Q: A tryptophan on a helix marks this site on the target, the ribosomal-processing cysteine protease Prp from Allobaculum. The binder is a nanobody, and each chain is numbered sequentially.

Target: MITVKTDLRSYISIKGHAGYAPAGQDIVCAAVSTLYETLKRALPKCVVKAITENEKASVIKITPDPIIRWREEEEARDYLNFFLSGIQGIERTYPQYVQLKIGRA

Starting nanobody: ELQLVESGGGLVQAGGSLTVSCAASGDSGILVSMGWSRQAPGKERELVAEIPDEDTIEYADTVKGRFTISRDNAKNTLYLQMNSLKPEDTAMYYCAALVWSGGRLSYHWGQGTQVTVSG

Backbone model:
Amino acid sequence: MITVKTDLRSYISIKGHAGYAPAGQDIVCAAVSTLYETLKRALPKCVVKAITENEKASVIKITPDPIIRWREEEEARDYLNFFLSGIQGIERTYPQYVQLKIGRA
Amino acid sequence: ELQLVESGGGLVQAGGSLTVSCAASGDSGILVSMGWSRQAPGKERELVAEIPDEDTIEYADTVKGRFTISRDNAKNTLYLQMNSLKPEDTAMYYCAALVWSGGRLSYHWGQGTQVTVSG
């Protein structure tokens, strides 16, 4: 099971594996990975505090930098909404393999 | 529907202090965070302060050490205490809430309260 966890403002964490199919054939893992990599590329650099990726988890930390103009924060929230919408769609279709959790880290 | 109503704005001399308030009422999903933004004439709106929880308070560098954000959960009211006010703090001050509802993250805004610093 893949667990996607977020507090909706400061971090996104992705842990685990779907286990839907063997590596290289797991369309659930591929879908989640595509959404994650797209979000990582789309986020303005000024809102990304840190990215930590290892065999256990992928974590993006976002900070509302007080010098960031409101437009950059609004743009980042649109990308987060797009990502979360995609995760919710995968969770709805594959509830045994993907779970979205809202909460503090 | 979440409603945000700001109050406490006014005219104050440079070096003075002022507190603005935001009363939150109505039905909402998950209230992720509350904060204050401001918009000066001819400028873009900017984040002033945010309080997602009592342990995580964030300020714009331009107001750090002068402004204090706080929240009274019993009254569901957000405060911004502004000290050592400068003419450049003159702006419309907006209360904002970050809400997760219907599977979507969005900001909700009040109508704003005017703060004018003269001198």
């Amino acid at each position: 099971m893949i667990t996607v966890k977020t507090d909706l403002r400061s971090y996104i964490s992705i842990k685990g594996h779907a286990g839907y199919a063997p590596a290289g054939q797991d369309i659930v893992c591929a879908a989640v990975s595509t959404l994650y990599e797209t979000l990582k590329r789309a986020l303005p650099k000024c809102v990304v505090k840190a990215i930590t990726e290892n065999e256990k988890a992928s974590v993006i930390k976002i900070t509302p930098d007080p010098i960031i103009r409101w437009r950059e924060e609004e743009e980042a929230r649109d990308y987060l909404n797009f990502f979360l919408s995609g995760i919710q769609g995968i969770e709805r279709t594959y509830p045994q393999y993907v779970q979205l959790k809202i909460g503090r880290a | 529907e979440l409603q945000l109503v700001e109050s406490g704005g006014g005219l104050v001399q440079a070096g003075g202090s002022l507190t603005v308030s935001c009363a939150a009422s109505g039905d909402s999903g998950i209230l992720v965070s509350m904060g204050w933004s401001r918009q000066a004439p001819g400028k873009e709106r900017e984040l002033v302060a945010e309080i997602p929880d009592e342990d995580t308070i964030e300020y714009a560098d331009t107001v750090k050490g002068r402004f204090t954000i706080s929240r009274d959960n019993a009254k569901n009211t957000l405060y911004l205490q502004m000290n050592s006010l400068k003419p450049e703090d003159t702006a419309m001050y907006y209360c904002a809430a970050l809400v997760w509802s219907g599977g979507r993250l969005s900001y909700h805004w009040g109508q704003g309260t005017q703060v004018t610093v003269s001198g």

How are variants judged?

A: Structures and binding changes alike are computed, not measured. Each variant is compared with the reference, the best design so far.

Q: Would you expect Trp100Ser with Gly103Met, both in CDR3, to loosen the binder's hold?

A: Yes, the predicted hold loosens greatly. Trp100 lies against target Leu8, Leu84 and Gln88, while Gly103 grazes that glutamine. The variant has no reliable placement. Losing the large ring plausibly uncovers a hydrophobic patch, though methionine may share the blame.

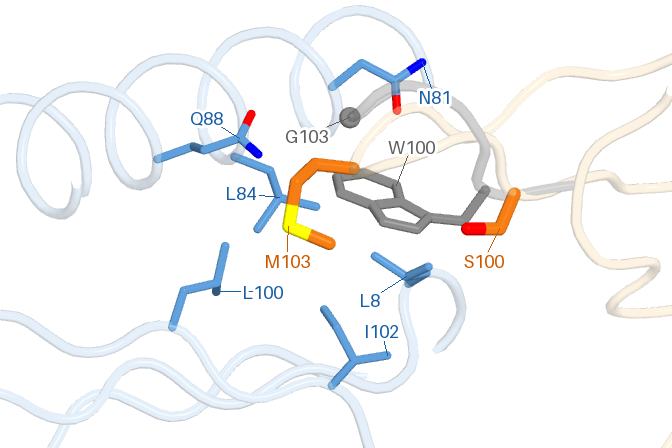
Trp100Ser and Gly103Met, old side chains gray and new ones orange, with target Leu8, Leu84 and Gln88 in blue. Throughout, dashed lines are the polar contacts of just the one model drawn; the discussion ignores those that don't recur across predictions.

Q: Is Asp53Arg, in CDR2, beneficial, detrimental or neutral?

A: Neutral, as predicted, so Asp53 stays. Its salt bridge to target Arg104 disappears, but binder Glu54 now meets that arginine and binder Asp55 pairs with target Arg9. These may compensate, although Asp55 also approaches the target's like-charged Asp7.

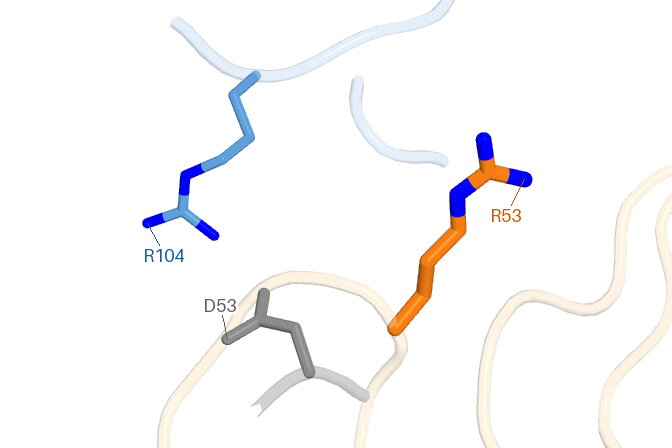
Asp53Arg beside target Arg104.

Q: Briefly: Val32Ser in CDR1 plus Tyr107Glu in CDR3, and binding?

A: They severely impair predicted binding. Val32 rests on target Leu8 and Arg9, and Tyr107 on target Arg77. With both made more polar, no dependable complex emerges, and either could be responsible.

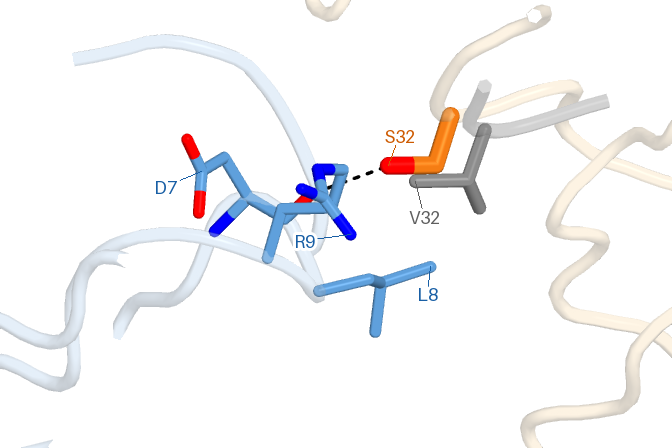
Val32Ser near target Asp7, Leu8 and Arg9.

Q: How does Pro52Ser, in CDR2, change binding?

A: It boosts predicted binding and joins the reference. Serine sits against target Arg9 just as proline does, while binder Glu54 gains contact with target Arg104. Removing proline's rigid ring may let the loop settle better.

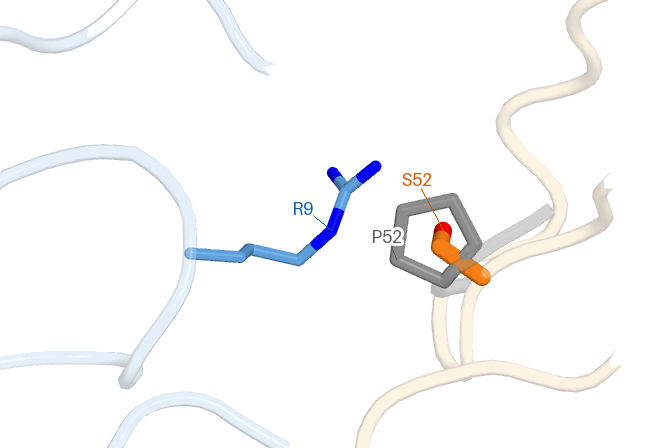
Pro52Ser beside target Arg9.

Q: True or false: with Arg104Tyr and Tyr107Arg in CDR3, the binder binds less well than the reference.

A: False; it is predicted to bind better, and both carry forward. Tyr104 leans on target Asn81, which the old arginine only brushes. Arg107 forms a salt bridge with target Glu73 and lies against Trp70, the site's tryptophan, despite the target's positive Arg77 nearby. Binder Ser37 also reaches that tryptophan. This variant alone cannot divide the credit.

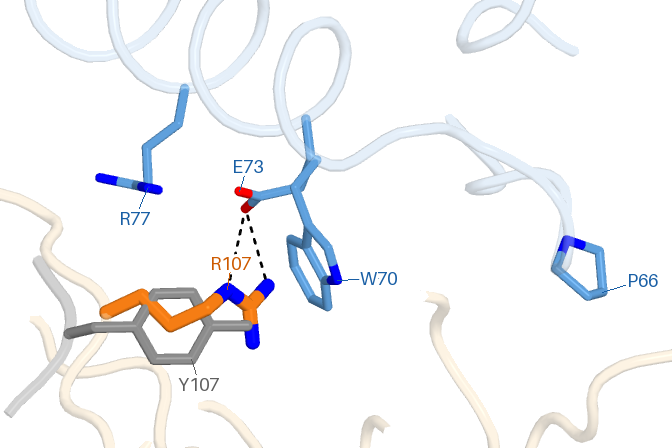
Tyr107Arg among target Trp70, Glu73 and Arg77.

Q: Would you expect Trp100Ser with Arg107Glu to loosen the hold?

A: Yes, the modelled hold is far looser, with no trustworthy placement. The ring covering target Leu8, Leu84, Gln88 and Ile102 is gone, and an acid replaces the partner of target Glu73. Both losses could matter.

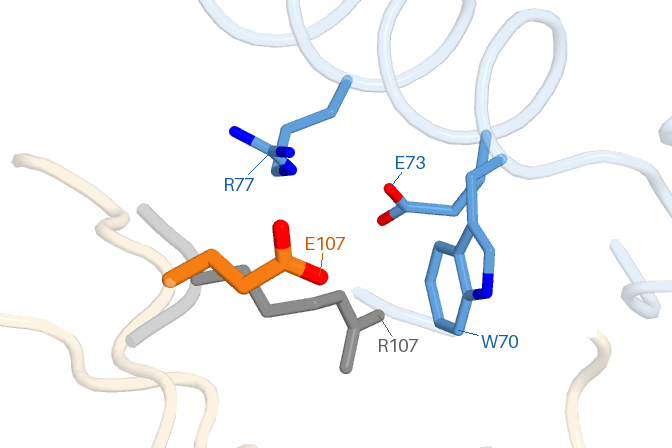
Arg107Glu laid onto the earlier design's pose, with target Trp70, Glu73 and Arg77.

Q: Choose a label for Tyr59Phe in CDR2: beneficial, detrimental or neutral.

A: Neutral in the prediction, and not kept. Tyrosine only skims target Pro66 and phenylalanine makes no lasting contact, so the hydroxyl seems dispensable.

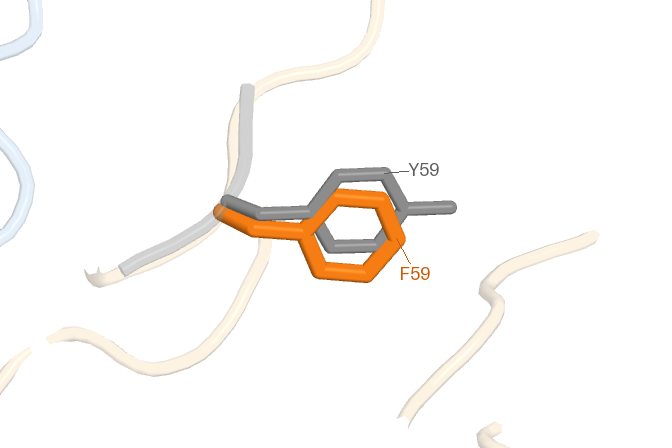
Tyr59Phe, with no target residue close enough to draw.

Q: Briefly: Leu105Asn in CDR3, and binding?

A: It greatly impairs computed binding. Leu105 nestles against target Leu8 and Arg77, its backbone hydrogen-bonded to target Asn81. The variant finds no convincing position. Asparagine is similar in size but polar, suggesting that this spot needs hydrophobic packing.

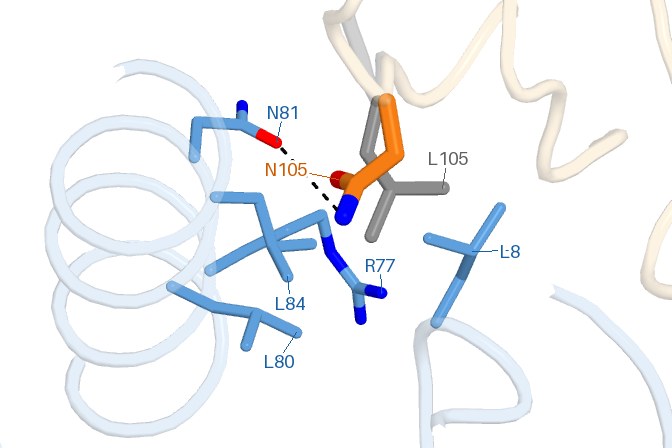
Leu105Asn among target Leu8, Arg77 and Asn81.

Q: How does Leu98Asp in CDR3 change binding?

A: It leaves predicted binding about as is, so Leu98 remains. Leucine scarcely reaches target Leu8 and Arg77. Aspartate sits near the target's like-charged Glu73, a cost perhaps offset by a new salt bridge from binder Asp53 to target Arg9.

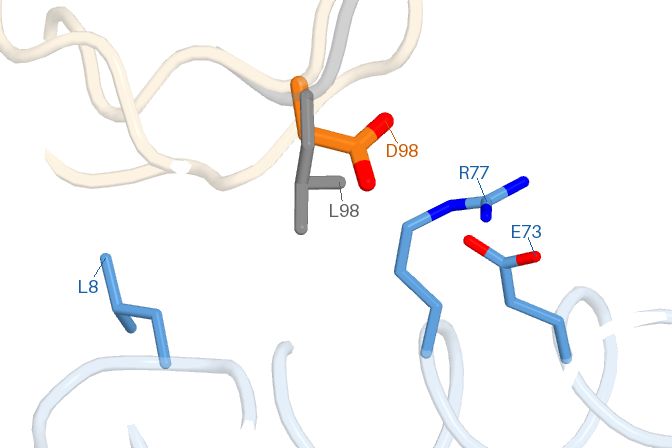
Leu98Asp near target Leu8, Glu73 and Arg77.

Q: True or false: Ser106Arg in CDR3 weakens binding.

A: False; predicted binding improves, and this becomes the reference. Either residue merely grazes target Arg77, so local contacts do not explain it. The benefit may be indirect: binder Ile30 meets target Ile102, while binder Glu50 and Asp53 gain salt bridges to target Arg69 and Arg9, respectively.

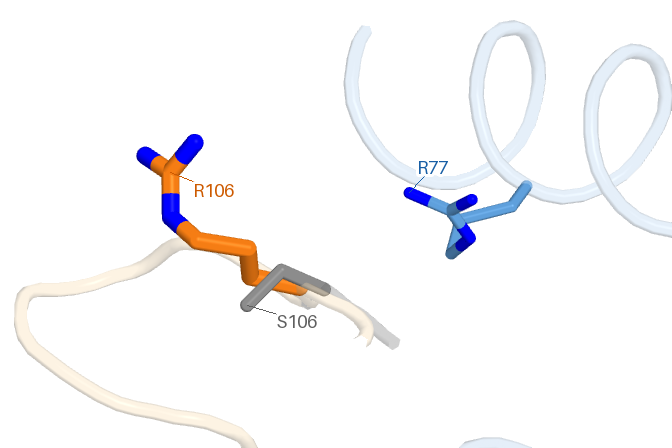
Ser106Arg beside target Arg77.

Q: Would you expect the binder reversion Tyr104Arg to loosen the hold?

A: Yes, the predicted hold loosens, so Tyr104 stays. Both side chains rest on target Asn81, but binder Gly103 loses a backbone hydrogen bond to target Gln88, even as binder Glu44 pairs with target Arg71. Tyrosine may help seat the loop.

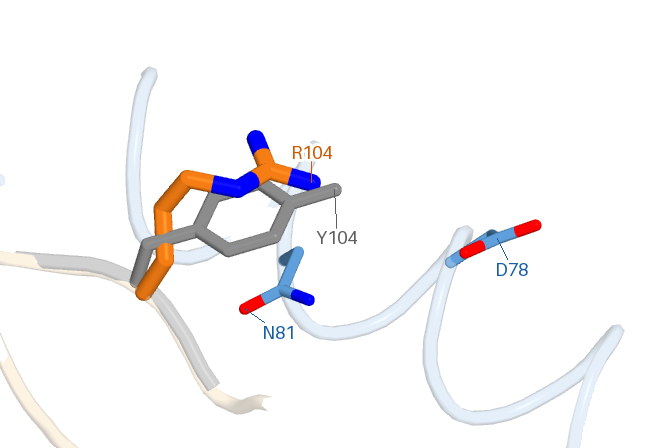
Tyr104Arg near target Asp78 and Asn81.

Q: Which label fits Arg107Asp: beneficial, detrimental or neutral?

A: Strongly detrimental, as modelled. The salt bridge to target Glu73 gives way to one with target Arg77, and the binder shifts, bringing its Glu44 to target Arg71 and its Ala96 to target Trp70. Pairing with the arginine apparently cannot substitute for pairing with the glutamate.

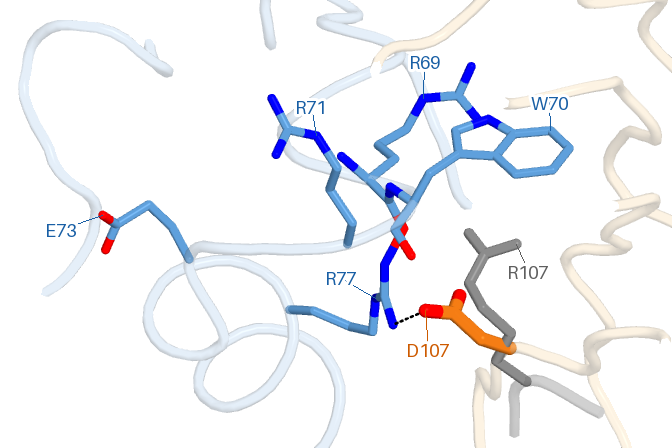
Arg107Asp among target Trp70, Arg71, Glu73 and Arg77.

Q: Briefly: Leu98Phe with Leu105Pro, and binding?

A: They sharply impair predicted binding, leaving no reliable arrangement. Leu98 is peripheral, whereas Leu105 engages the target through both side chain and backbone. Proline could distort that backbone, but the bulkier phenylalanine may contribute too.

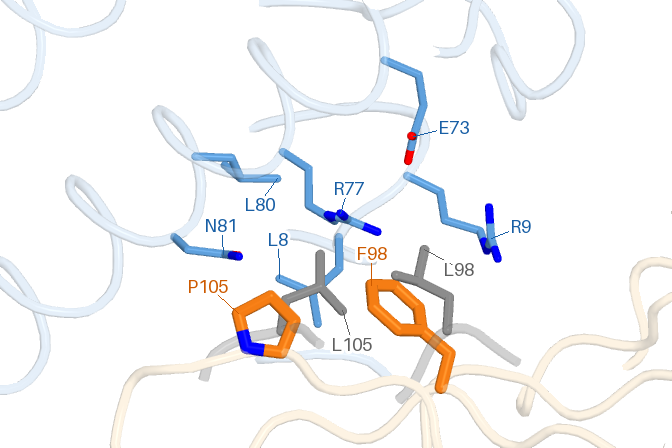
Leu98Phe and Leu105Pro near target Leu8, Glu73, Arg77 and Asn81.

Q: How do Gly103Asp and Leu105Tyr together change binding?

A: They erode predicted binding badly. Tyr105 keeps leucine's contacts and adds target Leu80, but Asp103 loses the backbone hydrogen bond to target Gln88. Salt bridges to target Arg9 and Arg69 vanish, and binder Glu58 nears the target's like-charged Asp65. New contacts with target Ile67 and Arg71 apparently cannot compensate. Neither replacement can be blamed alone.

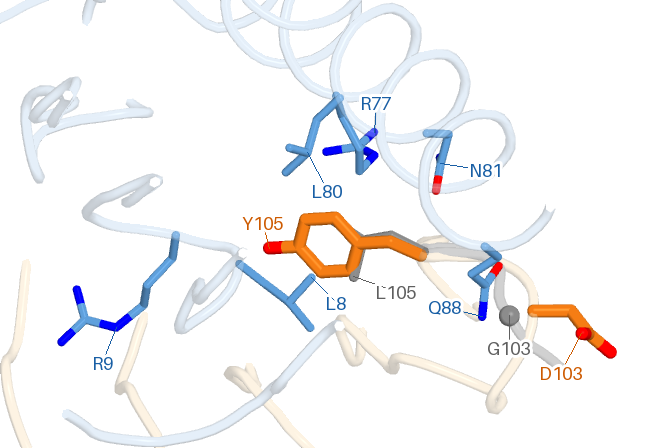
Gly103Asp and Leu105Tyr near target Leu8, Leu80, Asn81 and Gln88.

Q: True or false: with Arg107Tyr, the binder no longer binds as well as the reference.

A: True, it is predicted to bind far less well. Tyrosine lies against target Trp70 and Arg77 but cannot form the salt bridge to Glu73, and contacts with target Arg69 and Pro66 are lost elsewhere. Packing alone seems insufficient here, and Arg107 stays.

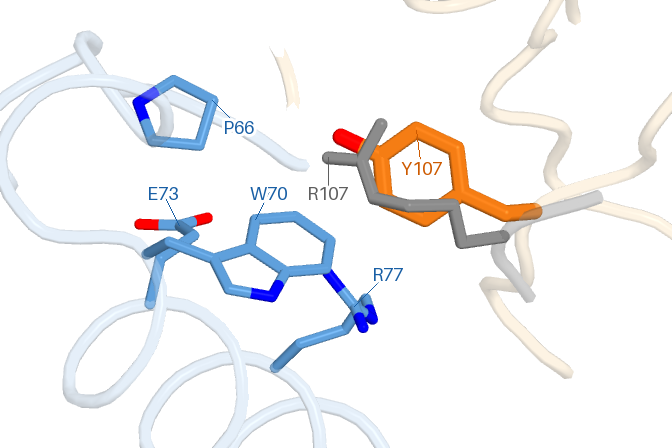
Arg107Tyr among target Pro66, Trp70, Glu73 and Arg77.

Q: Would you expect Glu58His, in CDR2, to loosen the hold?

A: No, it tightens the predicted hold and is kept. Histidine retains contact with target Pro66 and adds Asp65, an acid that probably suits it better than it suits glutamate. Binder Leu47 gains target Ile67, binder Glu50 trades its bridge to target Arg69 for contact with Pro66, and binder Ile30 leaves target Ile102.

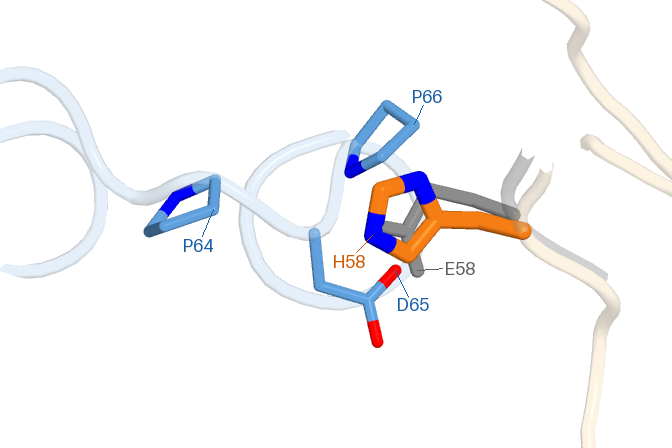
Glu58His beside target Pro64, Asp65 and Pro66.

Q: Is Val32Gln, in CDR1, beneficial, detrimental or neutral?

A: Detrimental in the prediction, so Val32 remains. Glutamine keeps target Leu8 but loses Arg9. Binder Ser52 also parts from that arginine, and binder Trp100 from target Gln88. A longer, polar side chain may unsettle its neighbours.

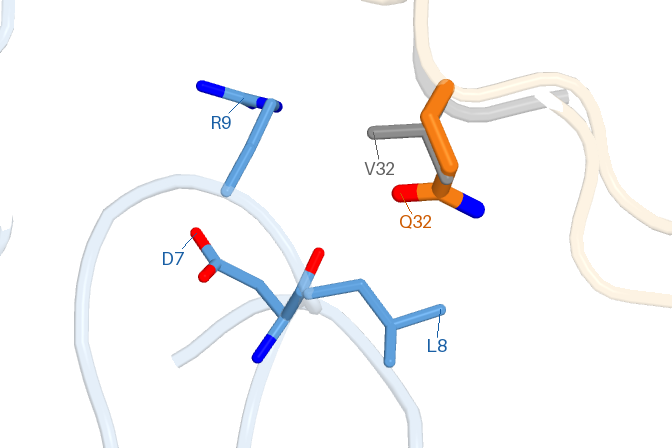
Val32Gln near target Asp7, Leu8 and Arg9.

Q: Which design is best overall?

A: The one carrying Pro52Ser, Glu58His, Arg104Tyr, Ser106Arg and Tyr107Arg. It is predicted to bind far better than the start, with a confidently modelled interface.

Its sequence: ELQLVESGGGLVQAGGSLTVSCAASGDSGILVSMGWSRQAPGKERELVAEISDEDTIHYADTVKGRFTISRDNAKNTLYLQMNSLKPEDTAMYYCAALVWSGGYLRRHWGQGTQVTVSG

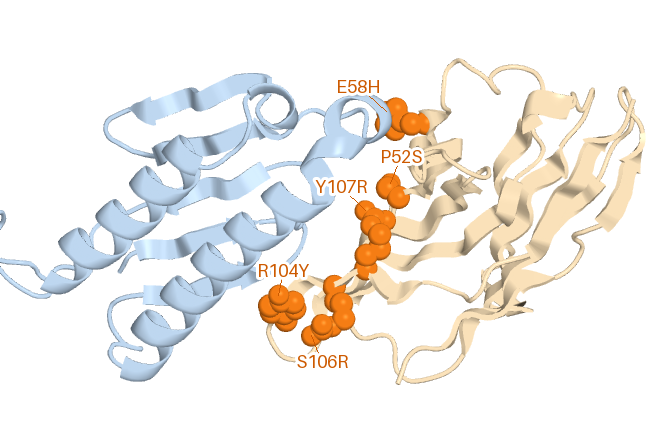
The final complex, target pale blue and binder pale orange, with side chains that differ from the start as orange spheres.

Q: What does this target want from a binder?

A: The predictions favor a CDR3 with hydrophobic Trp100 and Leu105 around target Leu8, aromatic Tyr104 on target Asn81, and positive Arg107 reaching target Glu73. Backbone hydrogen bonds from Gly103 and Leu105 tie the loop to target Gln88 and Asn81, while Arg106 seems to help indirectly.

Elsewhere, they favor compact Val32 and Ser52 against target Arg9, acidic Asp53 and Glu54 pairing with that arginine, and His58 beside target Asp65 and Pro66. Framework Arg45, Leu47 and Trp109 engage target Trp70.

They disfavor an acid or tyrosine at binder position 107, arginine at 104, asparagine at 105 and glutamine at 32. Shrinking Trp100 or enlarging Gly103 also looks risky, though that evidence comes only from paired replacements.